Mutating a nanobody against a bacterial plasmid stabilization protein

The target is a bacterial plasmid stabilization protein: MVEIIYKPSFIDKYNGLEKDLQAEVLEKIELFKNPRNHRHLKVHKLHGRLRGRYSFSINYKYRIVFSYISKNQVRLLSIGDHDVYK

The starting nanobody, numbered sequentially like the target, is: QVQLQESGGGLVQAGGSLRLSCAASGSDFSSYAWTWYRQAPGKQREWVATMLPNGRKNYASSVEGRFTLSRDNAKNTVYLQMNSLKPEDTAVYYCNLRTIIGSYWGQGTQVTVSS

The two are predicted to dock like this:
């Protein structure tokens, strides 16, 4: 449904995560591919320094930042909590 | 390149057991999801079981309680212990190693369960 492109720095970030978080990331990315799950994942537009970008939740603390390339194609940019916005 | 090799398939009587192995060539694959699929002749490929990076295991309802995943990280190998086998379990079993950038498939191993 949604095609995903991965920024190389996103891949590096993922590989450095704790295994529990890696498992959650993989599960949430699969859900994100189906737009039906976007409300549940709390997809929303970001403001301020990250204006023009979006995020979705991995869990209560972590989220993924992404941008749209087209209506059905996104680029995953980063993973984190408050540090992802710096 | 990542290469996957399944093994352990064969012919077994109903009620019997087999252990499938999926070995990956290369370095540490502990950050990947390891998945077993199966495909019987004339049917669509069916998800069987997944082991996540944190060791959590999920099973299809048709095999839960009978099939068990395990992993040997030193050998980059995941195992599927299949107990109480039924004729309905007859299929080619495929190992899939999923990364965030794509997936790798093995060639499959045939499991045949006779009545």
């Amino acid at each position: 449904m949604v095609e995903i492109i991965y920024k190389p720095s996103f891949i590096d970030k993922y590989n450095g995560l704790e295994k529990d978080l890696q498992a959650e990331v993989l599960e949430k990315i699969e859900l994100f591919k189906n737009p039906r799950n976007h409300r549940h994942l709390k997809v929303h537009k970001l403001h301020g320094r990250l204006r023009g970008r979006y995020s979705f939740s991995i869990n209560y603390k972590y989220r993924i930042v992404f941008s749209y390339i087209s209506k059905n194609q996104v680029r995953l940019l980063s993973i984190g909590d408050h540090d992802v916005y710096k | 390149q990542v290469q996957l090799q399944e093994s352990g398939g064969g012919l077994v009587q109903a009620g019997g057991s087999l252990r499938l192995s999926c070995a990956a060539s290369g370095s540490d694959f502990s950050s990947y999801a390891w998945t077993w699929y199966r495909q019987a002749p004339g049917k669509q490929r069916e998800w069987v079981a997944t082991m996540l990076p944190n060791g959590r295991k999920n099973y299809a309802s048709s095999v839960e309680g009978r099939f068990t995943l395990s992993r040997d990280n030193a050998k980059n190998t995941v195992y599927l212990q299949m107990n109480s086998l039924k004729p309905e379990d007859t299929a080619v079993y495929y190992c899939n190693l999923r990364t965030i950038i794509g997936s790798y498939w093995g060639q499959g191993t045939q499991v045949t369960v006779s009545s």

All structures and binding outcomes here are computational predictions, and none has been measured.

Q: In step 1, is predicted binding preserved when the binder takes the mutations A33L/N54S, in CDR1 and CDR2?

A: Preserved and improved. The starting nanobody cannot be placed reliably on the target, but now L33 packs against target L26 and E30, and S54 hydrogen-bonds to target E27, including through backbone. Either the larger hydrophobic side chain or the new polar contacts could be responsible. This variant becomes the template, the best design so far and the basis for further mutation.

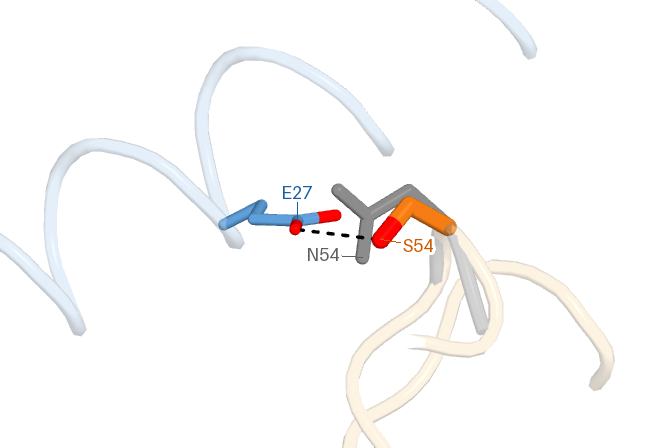
N54S is shown beside target E27, with the old side chain gray, the new one orange and target residues blue. Dashes in these pictures mark polar contacts in a single prediction; only those that persist from model to model count as bonds in the text.

Q: In step 2, does R56N/I101L, in CDR2 and CDR3, loosen the binder's predicted hold?

A: Yes, greatly, so the template stays. There, R56 grazes target E27 and L31 and I101 rests on target I11, whereas the variant has no dependable placement. Arginine's reach and charge may matter, or isoleucine's shape.

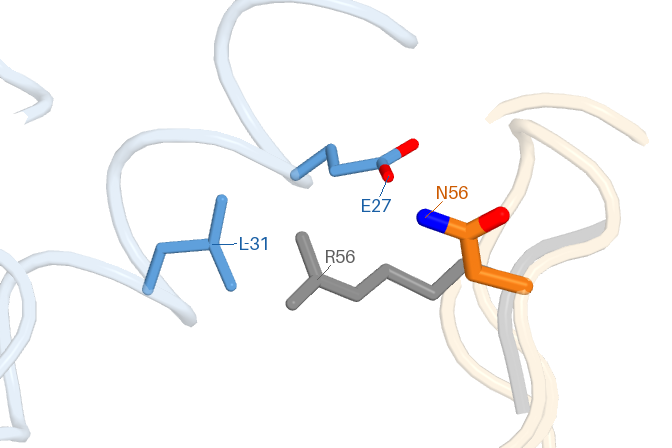
R56N is shown with target E27 and L31.

Q: In step 3, does Y32K/I100G, in CDR1 and CDR3, make the modelled association less stable?

A: Yes, far less stable, with no clear binding mode. Template Y32 only brushes target L26, but I100 lies against target Y6, F10, I11 and Y14. Stripping the side chain from this hydrophobic patch seems the likelier cause, though the lysine may contribute.

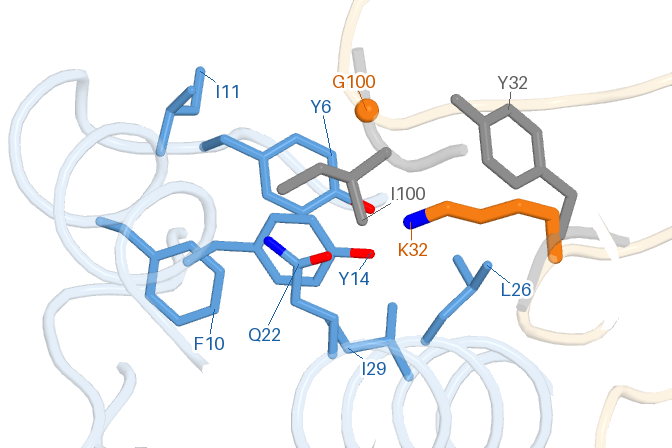
Y32K/I100G is shown with target Y6, F10, I11, Y14 and L26.

Q: In step 4, is predicted binding preserved with P53V, in CDR2?

A: No, it is sharply reduced. P53 sits against target A23 and E27, and valine alone is enough to leave the binder's position uncertain. The two are similar in size, so the loop probably depends on proline's ring shape or backbone restraint.

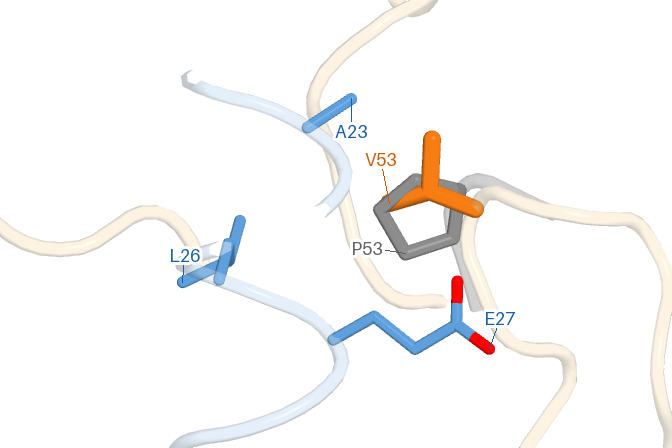
P53V is shown with target A23, L26 and E27.

Q: In step 5, is L52V/I100L, in CDR2 and CDR3, expected to weaken the hold?

A: Yes, the expected hold is reduced. L52 reaches target E27 and E30, while the shorter valine reaches only E27. L100 keeps isoleucine's partners and binder I101 gains target Y6, but S54 loses its backbone hydrogen bond to target E27. The lost contacts point toward CDR2, without isolating either mutation.

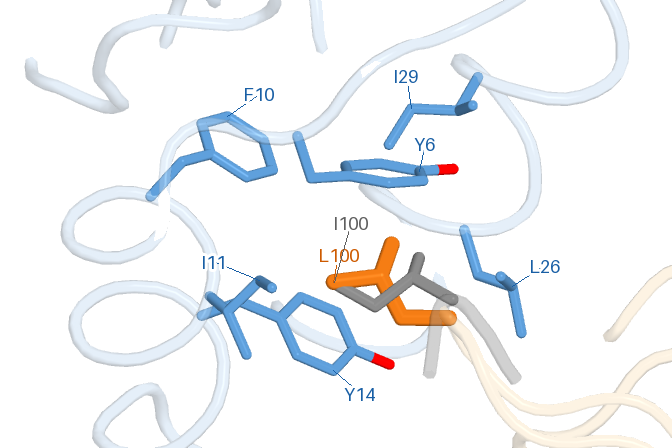
I100L is shown with target Y6, F10, I11 and Y14.

Q: In step 6, does L33I/S54R, in CDR1 and CDR2, destabilize the computed association?

A: Yes, it becomes less stable. I33 still meets target L26 and E30, while R54 trades serine's hydrogen bonds to target E27 for packing and a salt bridge with E24. Binder P53 and I100 gain target L26, and I100 adds a backbone hydrogen bond to Y6. However, I100 leaves target F10 and I11, and binder S31 leaves A23. The gains apparently do not cover the losses.

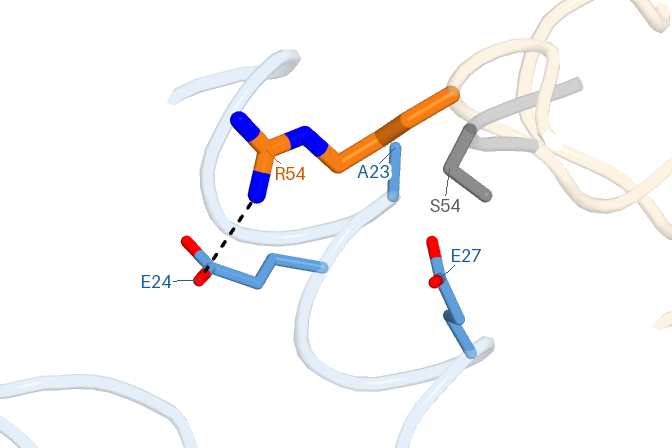
S54R is shown with target A23, E24 and E27.

Q: In step 7, does predicted binding survive P53V/S54R, both in CDR2?

A: No, it falls steeply. Template P53 contacts target A23 and E27, and S54 hydrogen-bonds to E27, but the variant yields no trustworthy arrangement. P53V does comparable damage alone, and arginine does not rescue it.

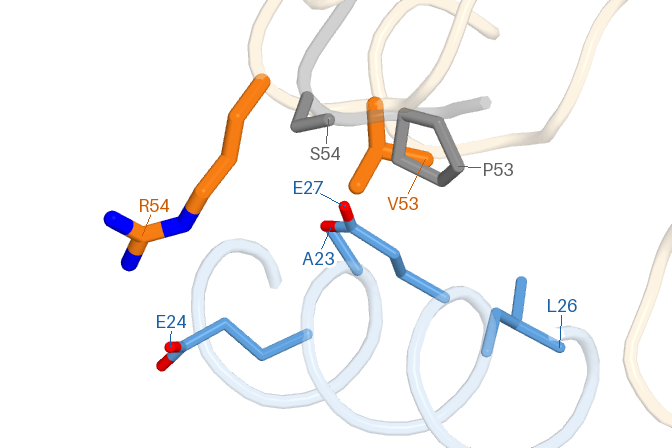
P53V/S54R is shown with target A23, E24, L26 and E27.

Q: In step 8, does D28Y, in CDR1, reduce the modelled hold?

A: No, it is about the same, and the template keeps D28. The aspartate hardly reaches target K19, whereas tyrosine packs against it. Added contact with a flexible lysine seems to be worth little here.

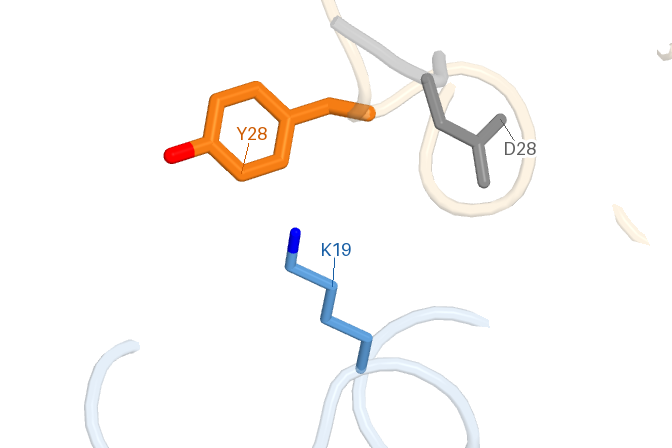
D28Y is shown with target K19.

Q: In step 9, does L33H/L52Y, in CDR1 and CDR2, make the predicted association less stable?

A: Yes, much less, and no convincing complex emerges. Template L33 covers target L26 and E30, and L52 covers target E27 and E30. Both replacements bring rigid rings with polar groups, and either may fit poorly where a leucine packs.

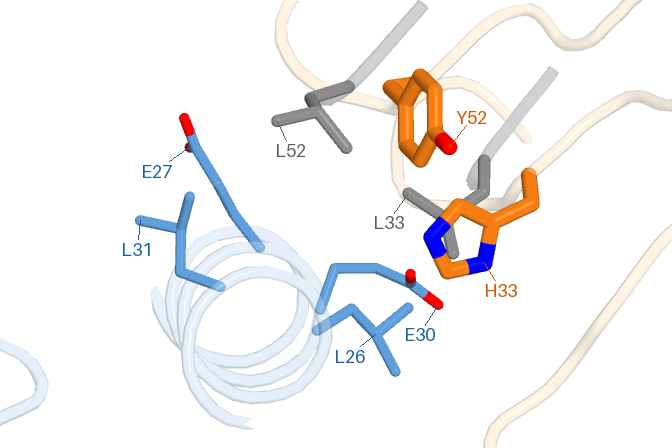
L33H/L52Y is shown with target L26, E27, E30 and L31.

Q: In step 10, is computed binding preserved with L52F, in CDR2?

A: Preserved and improved, so F52 joins the template. Phenylalanine keeps leucine's contacts with target E27 and E30 and extends to L31, although binder I100 loses target F10. A larger nonpolar ring plausibly covers more of this helix, whose glutamates offer carbon stems to pack against as well as charged tips.

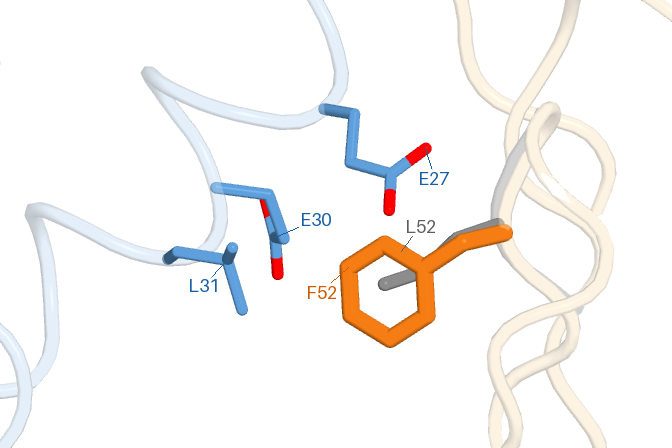
L52F is shown with target E27, E30 and L31.

Q: In step 11, does N58L/R98V, in CDR2 and CDR3, weaken the predicted grip?

A: Yes, severely, leaving no reliable placement. N58 merely skims target L31, while R98 forms a salt bridge with target E30 despite the nearby positive charge of target K33. Valine cannot make that bridge, which is probably the greater loss.

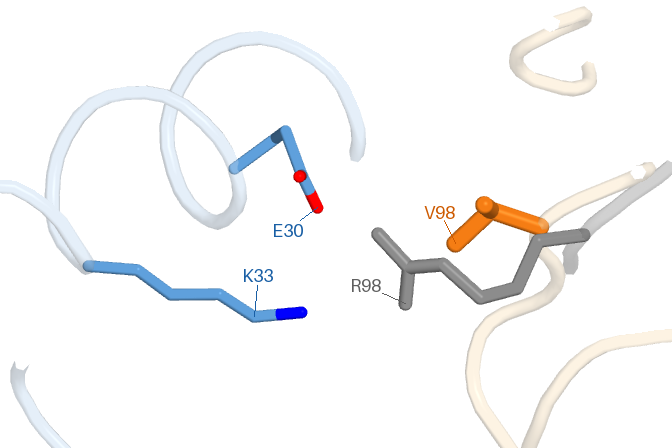
R98V is shown with target E30 and K33.

Q: In step 12, is the modelled complex less stable with S31T/R56G, in CDR1 and CDR2?

A: Yes, by a wide margin, and its geometry becomes uncertain. In the current template S31 lies against target A23 and R56 against target L31. Glycine removes a packing side chain and may loosen the loop, while threonine's extra methyl could crowd its site.

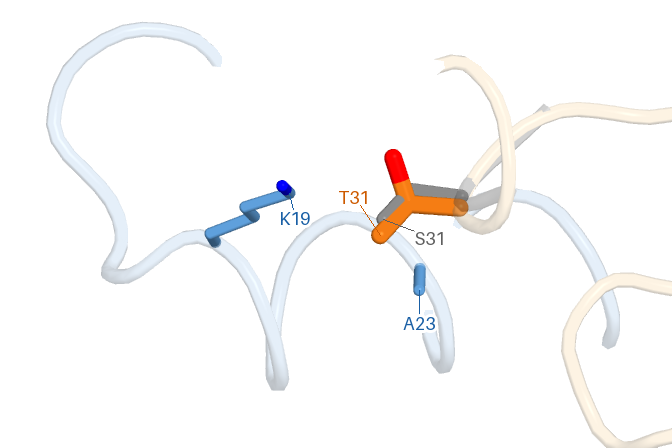
S31T is shown with target K19 and A23.

Q: In step 13, is expected binding preserved with P53L/R98N, in CDR2 and CDR3?

A: No, it is greatly reduced, with no well-defined complex. The binder gives up both the proline against target A23 and E27 and the salt bridge to target E30. Steps 4 and 11 suggest that either loss might suffice.

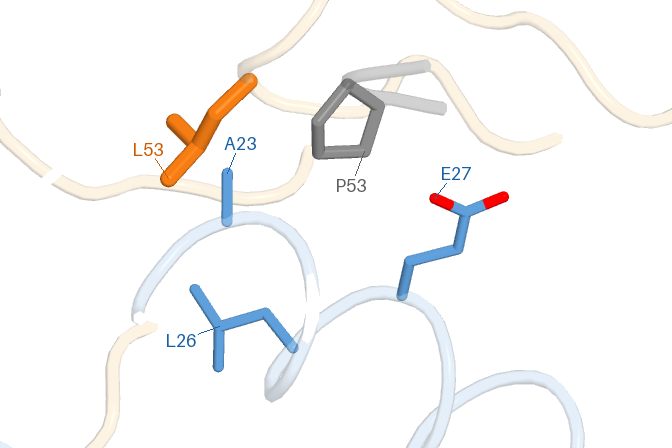
P53L is shown with target A23, L26 and E27.

Q: In step 14, does D28L/I100W, in CDR1 and CDR3, loosen the computed hold?

A: Yes, drastically, and the binder finds no credible position. In this template D28 forms a salt bridge with target K19, and I100 contacts target Y6, I11 and Y14. Leucine removes the charge and tryptophan may be too bulky for the patch, but their effects cannot be separated.

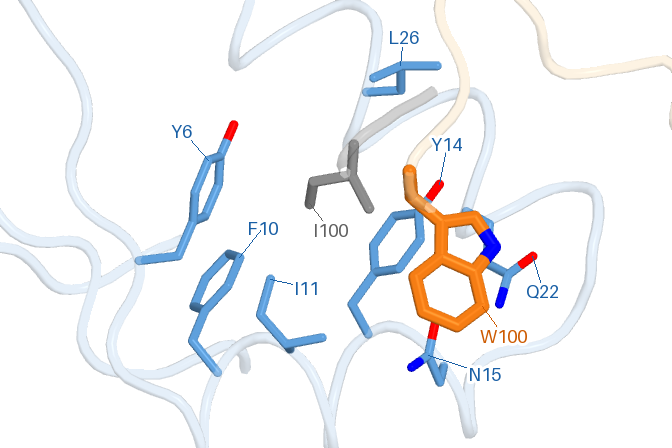
I100W is shown with target Y6, F10, I11 and Y14.

Q: In step 15, does I100L/G102E, both in CDR3, make the predicted association less stable?

A: No, it becomes more stable, and both mutations enter the template. L100 keeps target Y6 and Y14 and exchanges I11 for L26 and I29, while binder T99 also gains target L26. Position 102 has no persistent target contact before or after. Leucine's branching may suit the patch, yet I100L also appears in the poorer variant of step 5, so its context or an indirect effect of E102 may matter.

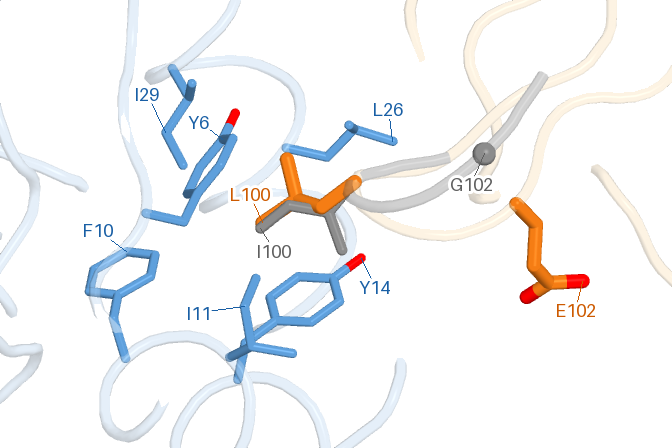
I100L/G102E is shown with target Y6, I11, Y14, L26 and I29.

Q: In step 16, is modelled binding preserved with R56P, in CDR2?

A: No, it drops sharply, and the binding mode becomes unclear. Template R56 now forms a salt bridge with target E27 as well as lying against target L31. Proline lacks both the charge and the reach, and may also distort the loop.

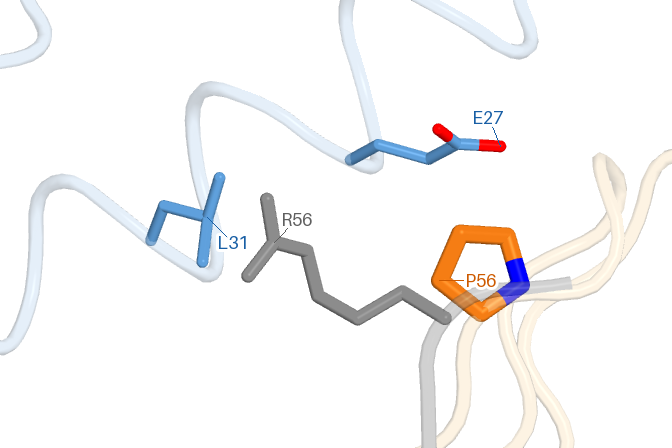
R56P is shown with target E27 and L31.

Q: In step 17, does F52R/R98K, in CDR2 and CDR3, reduce the predicted hold?

A: Yes, greatly, and the binder shifts. R52 replaces the ring's packing against target E27, E30 and L31 with an A23 contact and an E27 salt bridge. K98 touches target E30 without arginine's salt bridge. Binder L100 and I101 gain contacts around target Y6 and F10, but L33 leaves target E30, P53 leaves target E27, and S54 loses its backbone hydrogen bond. Positive charge alone seems a poor substitute for fit along this helix.

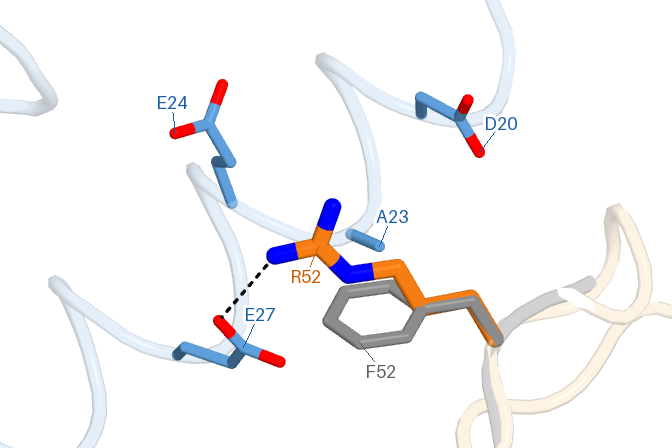
F52R is shown with target D20, A23, E24 and E27.

The best design overall comes from step 15, carries A33L/L52F/N54S/I100L/G102E, and is predicted to bind far better than the start: QVQLQESGGGLVQAGGSLRLSCAASGSDFSSYLWTWYRQAPGKQREWVATMFPSGRKNYASSVEGRFTLSRDNAKNTVYLQMNSLKPEDTAVYYCNLRTLIESYWGQGTQVTVSS

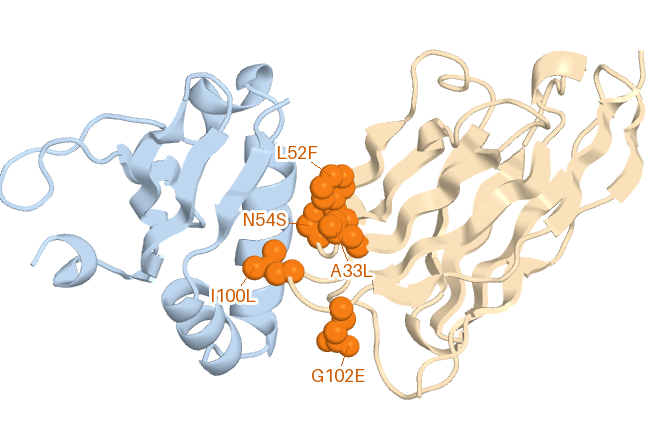
The whole final complex is shown with the target pale blue, the binder pale orange and side chains that differ from the start as orange spheres.

The predictions favor a binder that covers the target's helical face from A23 to L31 with nonpolar side chains: leucine at 33, phenylalanine at 52 and proline at 53. Around these they favor partners for the target's glutamates, with binder S54 and R56 engaging E27 and binder R98 engaging E30. In CDR3 they favor medium aliphatic side chains, with L100 against target Y6, Y14, L26 and I29, and I101 against target I11. Single mutations support F52, P53 and R56 directly, while the other preferences are inferred from paired changes.

The predictions argue against valine at binder position 53 and proline at 56. Less directly, they disfavor replacing either arginine with a shorter residue, putting glycine or tryptophan at 100, placing arginine at 54, or bringing polar groups to 33 and 52. They reward close hydrophobic fit combined with well-placed bonds to target E27 and E30.